Engineer: The target is glutathione peroxidase, with this sequence: MTSIYTFSARTLGGDTIGLDRYQGKVLLIVNTASQCGFTPQYAGLQKLQDDYASRGFDVLGFPCNQFGKQEPGDAEQIGSFCEKNYGVSFQMFDKIDVNGADAHPLYKYLTGEAPGLLGLEAIKWNFTKFLIGRDGTVLKRYAPLTKPESITDDIEKAL

The starting minibinder is: QLSSRELRREARRLEEELARAAAELAAEDIDDDEVRDGKIMAAEELAKVREAMRNGASDEELRELIRMLQSVIGFVENVLADIRRALQ

Co-folded model of the target and the binder:
């Protein structure tokens, strides 16, 4: 049975970690950018982390430069931005591709499990979100406009 | 960095680009969250940039508007591209 737990990713700190460390948790996986009109959603994402962490929930942020080149910085610049401007304490990862031949294997899995418009898989902009159940399966995909605070009912159901 | 004059010109250019994309999306009758969100975002951002141009926005306000316009245009254009791909 395929799940997110078969994948690994490099953190902003430079370590490669297996996502199996998140077994039993509900997750919200988000592709992010520092220079996007949707970047203020970091505040709502941090609030979800704060509100639900003690109940087995984590946000996982994956910086991506594929949409408007709105994440040009390196890991240090990205980490500093997130912490200084939004107080981000959830796990941020190193910059990846989410679309195309070089898309990170996690994202090939996520988009295959939860396709978008008309069954097509491509991520359409920064701040697309995937809700992951406690068994590592993809429960739902959310478009960039979907604000983090509007996801609380779905999180409650998955907890 | 763009001068004040360049910022206003860019905002006007992006307003025109979003208006064209929004009109194309408005013609689509597809029951889908991304299509609906694209229509909502386009309408809201068109209203914001038009108000800012009427009332004289600061350089920083224009930079923020431009970032949002680029994001909304990018999203709407990708939605339209997927619609075209699926219909062909």
């Amino acid at each position: 049975m395929t799940s997110i737990y078969t994948f690994s990713a490099r953190t902003l700190g430079g370590d490669t970690i297996g996502l199996d460390r998140y077994q039993g948790k509900v997750l919200l996986i988000v592709n992010t950018a520092s220079q996007c009109g949707f970047t203020p959603q970091y505040a709502g994402l941090q609030k979800l982390q704060d509100d639900y962490a003690s109940r087995g929930f984590d946000v996982l942020g994956f910086p991506c430069n594929q949409f408007g080149k709105q994440e040009p910085g390196d890991a240090e610049q990205i980490g500093s931005f997130c912490e200084k401007n939004y107080g981000v304490s959830f796990q941020m990862f190193d910059k990846i591709d989410v679309n195309g031949a070089d898309a990170h294997p996690l994202y090939k899995y996520l988009t295959g499990e939860a396709p978008g418009l008309l069954g097509l898989e491509a991520i359409k902009w920064n701040f697309t979100k995937f809700l992951i159940g406690r068994d590592g399966t993809v429960l739902k995909r959310y478009a960039p406009l979907t604000k983090p605070e509007s996801i609380t009912d779905d999180i409650e159901k998955a907890l | 960095q763009l001068s004040s004059r360049e910022l206003r010109r860019e905002a006007r250019r992006l307003e025109e680009e979003l208006a064209r994309a929004a009109a194309e999306l408005a013609a689509e009758d597809i029951d889908d969250d991304e299509v609906r969100d694209g229509k909502i975002m386009a309408a809201e951002e068109l209203a914001k940039v038009r108000e800012a141009m009427r009332n004289g926005a600061s350089d920083e306000e224009l930079r923020e508007l431009i970032r949002m316009l680029q994001s909304v245009i990018g999203f709407v254009e990708n939605v339209l591209a997927d619609i075209r791909r699926a219909l062909q």

Analyst: All structures and binding changes here are computed from predicted interfaces rather than measured.

Engineer: What happens with R to N at position 67 and Q to V at position 70 of the binder?

Analyst: Predicted binding is about the same, so the starting design remains the running best. In helix 3, R67 rests against target Q35, whereas N67 only grazes target G37. Binder position 70 skims target Q70 and W125 with either side chain.

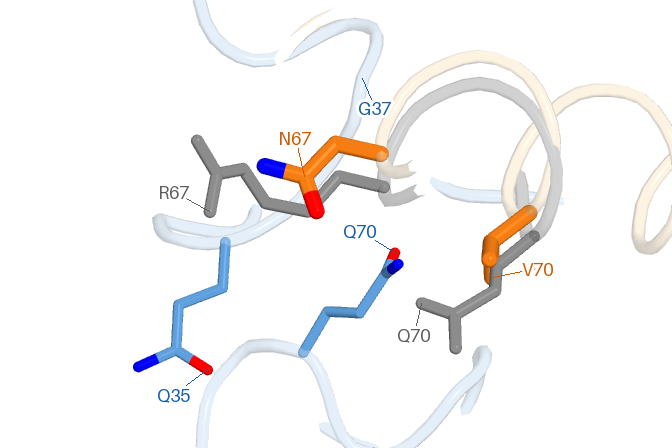
R to N at position 67 and Q to V at position 70, with old side chains gray, new ones orange, and target Q35, G37 and Q70 blue. The close-ups each come from a single predicted structure, whose polar contacts are dashed; only those that persist from model to model count as bonds in the text.

Engineer: And S to D at position 71?

Analyst: The modelled interface improves, and this mutant becomes the running best. S71, in helix 3, hydrogen bonds to the backbone of target G37 and touches W125. D71 keeps both contacts, adds hydrogen bonds to target Q70 and W125, and meets C36. The carboxylate's capacity to accept several hydrogen bonds probably outweighs binder M68 losing contact with target F38.

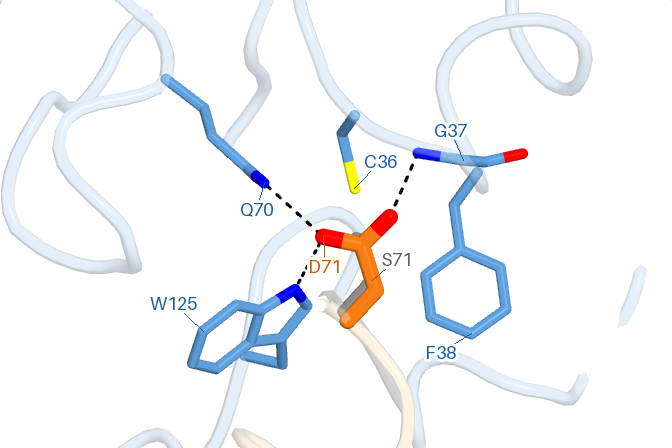
S to D at position 71, with target C36, G37, F38, Q70 and W125.

Engineer: How about A to S at position 42 with F to M at position 75?

Analyst: That is a large predicted loss. Beforehand, F75 in helix 3 lies against target K124, W125 and P144, while A42 in helix 2 has no steady target contact. The mutant cannot be placed reliably on the target, and this pair alone cannot show which mutation is responsible.

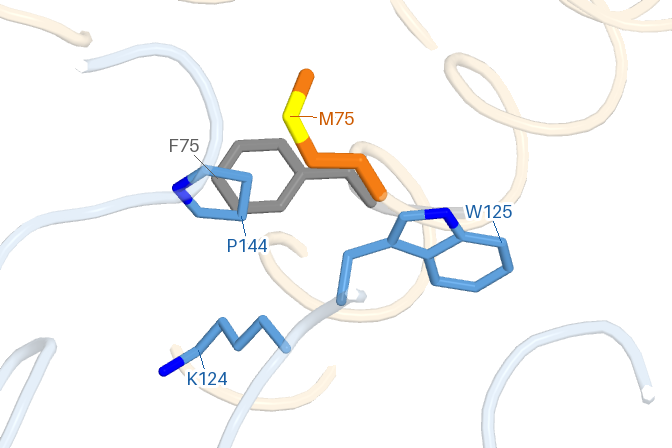
F to M at position 75, overlaid on the earlier design's pose, with target K124, W125 and P144.

Engineer: What does M to V at position 68 do?

Analyst: It is expected to hurt. Both side chains touch target G37 from helix 3, but binder I40 loses contact with target L145. The shorter, branched valine may subtly change how the helices sit.

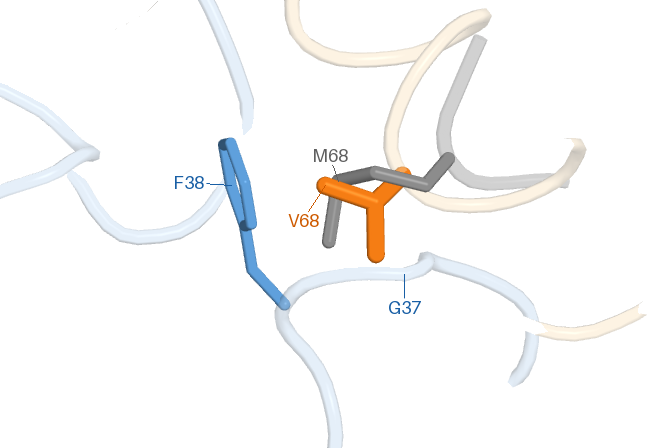
M to V at position 68, with target G37 and F38.

Engineer: What about F to H at position 75 and N to V at position 78?

Analyst: The modelled interface deteriorates sharply. H75 keeps the phenylalanine's partners, though it is more polar. Nearby, V78 touches target K124 and W125 but lacks the hydrogen bond from N78 to the K124 backbone. Binder D71 also loses its hydrogen bond and packing with W125. These losses seem to outweigh new packing by binder E34 and M68, though neither mutation can be singled out.

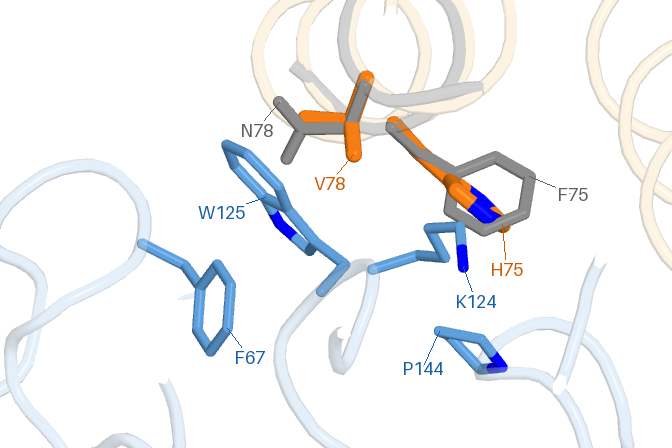
F to H at position 75 and N to V at position 78, with target F67, K124, W125 and P144.

Engineer: And D to E at position 33 with R to Q at position 67?

Analyst: This mutant is predicted to bind more tightly, and both mutations join D71 in the running best. R67 only brushes target Q35 and G37 at this stage, whereas Q67 hydrogen bonds to the Q35 backbone and contacts C36. In helix 2, D33 has no steady partner, and the longer E33 just reaches target R141, A143 and T146. The amide's hydrogen bond is a plausible contributor, but either mutation could matter.

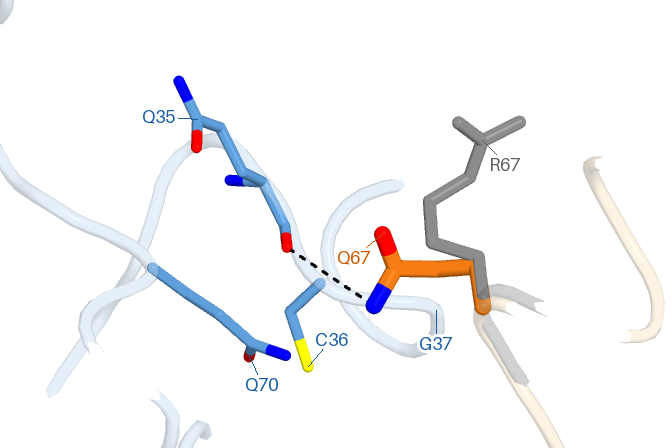
R to Q at position 67, with target Q35, C36, G37 and Q70.

Engineer: What comes of A to L at position 21?

Analyst: Predicted affinity holds about level, and the running best keeps alanine. Neither residue makes steady contact with the target from this spot in helix 1.

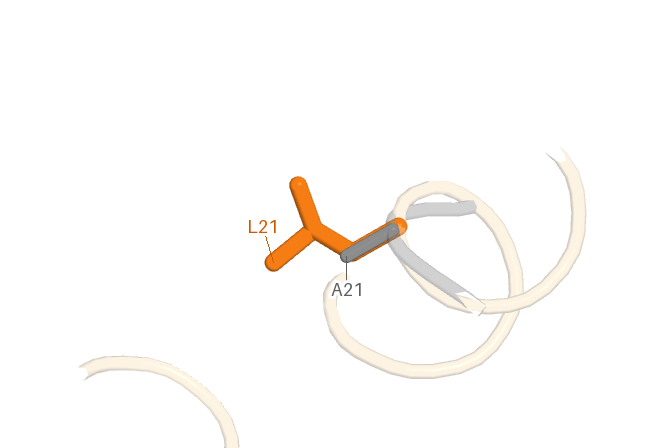
A to L at position 21, with no target residue near enough to draw.

Engineer: How do V to M at position 72 and F to M at position 75 fare?

Analyst: Predicted affinity decreases greatly. In helix 3, V72 has no steady target contact, but M72 reaches target L145. M75 also meets L145, keeping W125 and P144 but losing K124. Binder D37 loses L145, while binder E34 gains packing with target L117 but gives up its K124 packing and R141 salt bridge. The methionines may be crowding helix 2.

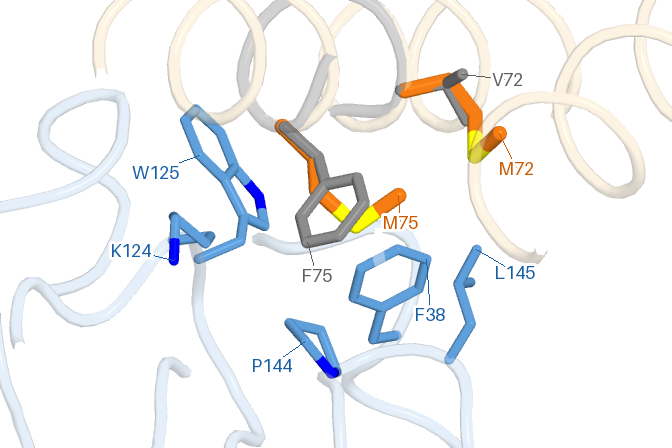
V to M at position 72 and F to M at position 75, with target F38, K124, W125, P144 and L145.

Engineer: And F to M at position 75 with V to N at position 76?

Analyst: The modelled interface is about as good as before, so the running best stands. M75 trades target K124 for F38, which binder M41 stops touching. Position 76 has no steady target contact either way. New contacts from binder E33 to target A143 and binder R85 to target L120 may compensate.

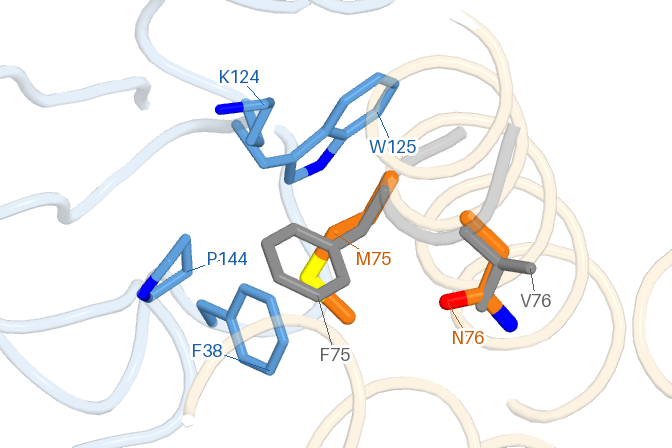
F to M at position 75 and V to N at position 76, with target F38, K124, W125 and P144.

Engineer: What about F to M at position 75 alone?

Analyst: It is predicted to bind more weakly. Methionine retains target W125 and P144 but loses K124, suggesting that the flat ring covers this patch better. By comparison, N76 appears to offset the cost and M72 to deepen it.

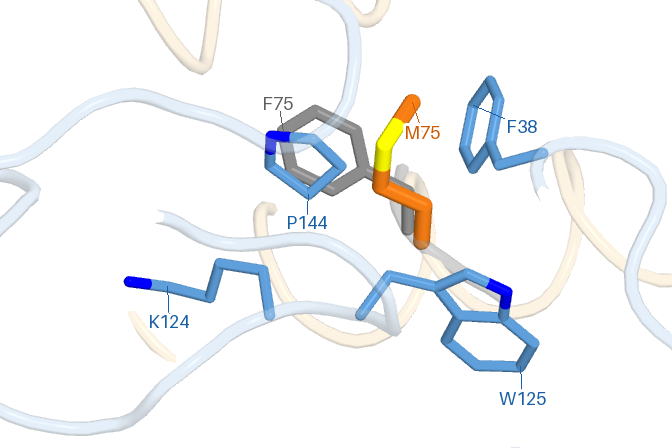
F to M at position 75, with target F38, K124, W125 and P144.

Engineer: And A to S at position 42 alone?

Analyst: The predicted loss is large, and no reliable bound arrangement emerges. A42 has no steady target contact, so contacts do not explain this. A polar hydroxyl may disturb the binder's own helix packing. This mutation could be enough to account for the earlier loss alongside M75.

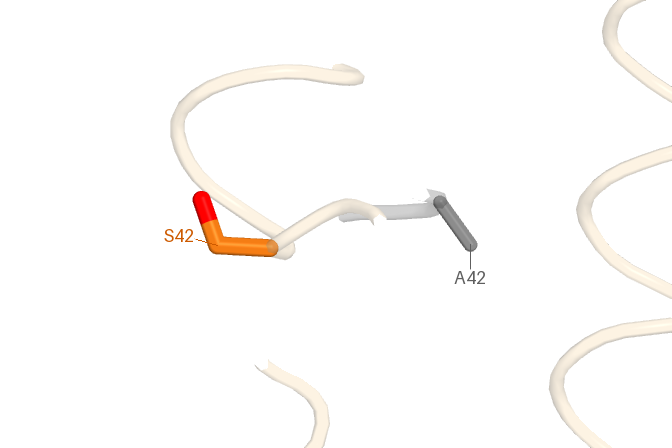
A to S at position 42, overlaid on the earlier design's pose, with no target residue near enough to draw.

Engineer: What follows from M to E at position 41?

Analyst: Little changes in predicted binding, and methionine stays. M41, in helix 2, touches target F38 and L145, while E41 keeps only L145. Binder E34 loses its salt bridge to target R141, but binder D71 and F75 pick up target F38 and L145 respectively, perhaps balancing the losses.

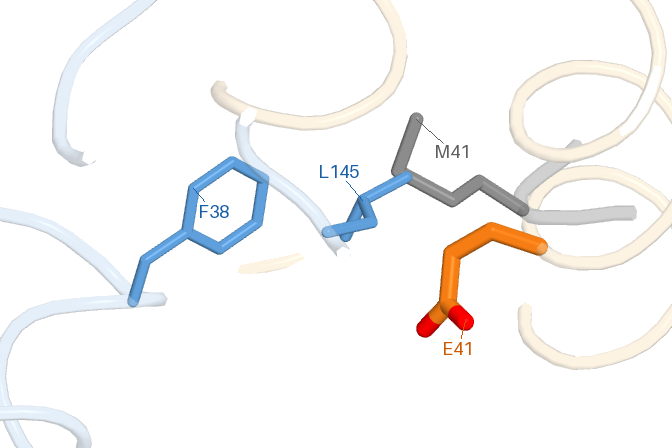
M to E at position 41, with target F38 and L145.

Engineer: How about G to L at position 74?

Analyst: It is expected to hurt considerably. G74, in helix 3, lightly touches target K124 and W125. Leucine settles against W125, but binder D71 loses its hydrogen bond there, and both binder Q67 and D71 lose target C36. The added bulk probably pushes these neighbours out of position.

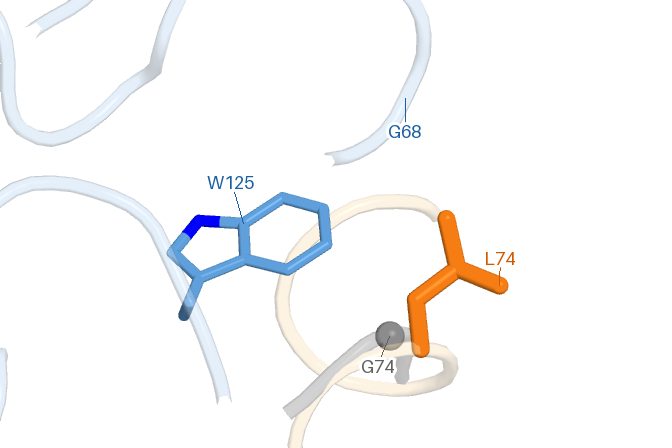
G to L at position 74, with target G68 and W125.

Engineer: What about L to M at position 2 with F to M at position 75?

Analyst: Predicted affinity decreases. Position 2, in a loop, has no steady target contact with either residue. M75 again loses target K124, and although binder R85 gains target L120, the outcome resembles that of M75 alone.

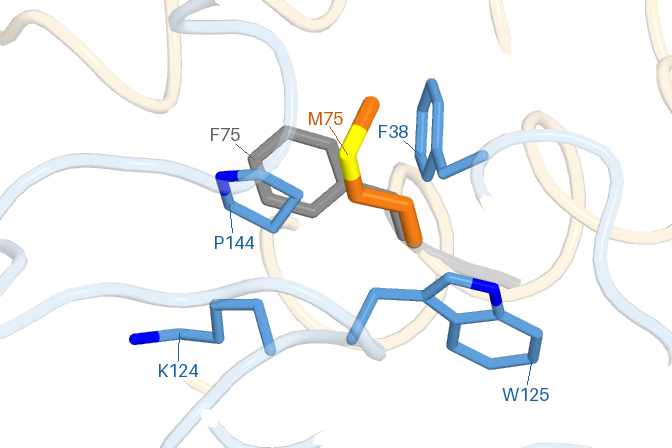
F to M at position 75, with target F38, K124, W125 and P144.

Engineer: And I to T at position 40?

Analyst: The prediction is essentially neutral, so isoleucine stays. Both residues merely graze target L145 from helix 2, which may be why a smaller, polar side chain is tolerated.

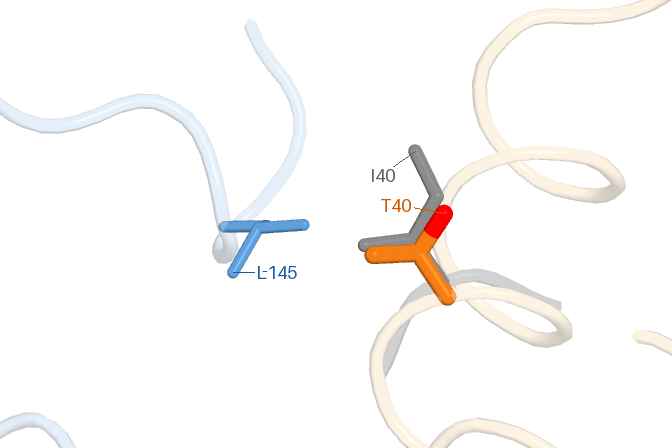
I to T at position 40, with target L145.

Engineer: What does D to F at position 37 do?

Analyst: The modelled interface deteriorates. D37, in helix 2, rests against target L145. The ring adds target A143 and T146, but binder M41 loses target F38. Its bulk may shift the helix, so touching more residues need not mean a better fit.

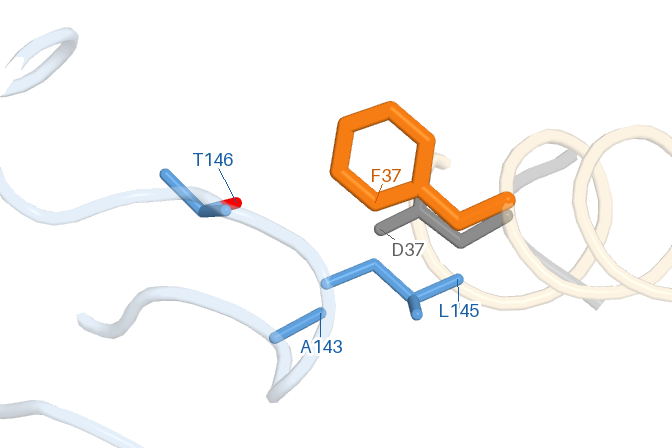
D to F at position 37, with target A143, L145 and T146.

Engineer: Which design is best overall?

Analyst: The one with D to E at position 33, R to Q at position 67 and S to D at position 71. It has a confidently modelled interface and is predicted to bind far more tightly than the start. Its sequence is: QLSSRELRREARRLEEELARAAAELAAEDIDDEEVRDGKIMAAEELAKVREAMRNGASDEELRELIQMLQDVIGFVENVLADIRRALQ

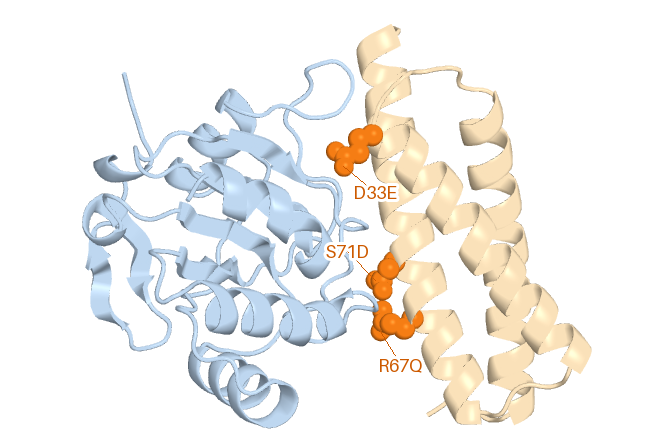
The whole final complex, with the target pale blue, the binder pale orange and side chains that differ from the start as orange spheres.

Engineer: What does this target want from a binder?

Analyst: The predictions favor hydrogen bonding beside aromatic packing on helix 3. That means a carboxylate at position 71 for target G37, Q70 and W125, and phenylalanine at 75 for target K124, W125 and P144. Amides at 67 and 78 bond to the target backbone, though neither is tested alone, and Q67 is favored together with E33.

Around this centre, the model has acidic binder E34 and D82 pairing with target K124, and E34 also with R141. Nonpolar binder I30, V35, I83 and A86 cover target L117 and L118. None of these is varied, while binder positions 21, 40 and 41 tolerate the substitutions tried.

The predictions also favor keeping alanine at 42, methionine at 68 and glycine at 74. They argue against a bulky ring at 37, methionines at both 72 and 75, and H75 with V78, all of which gain contacts at the expense of existing ones.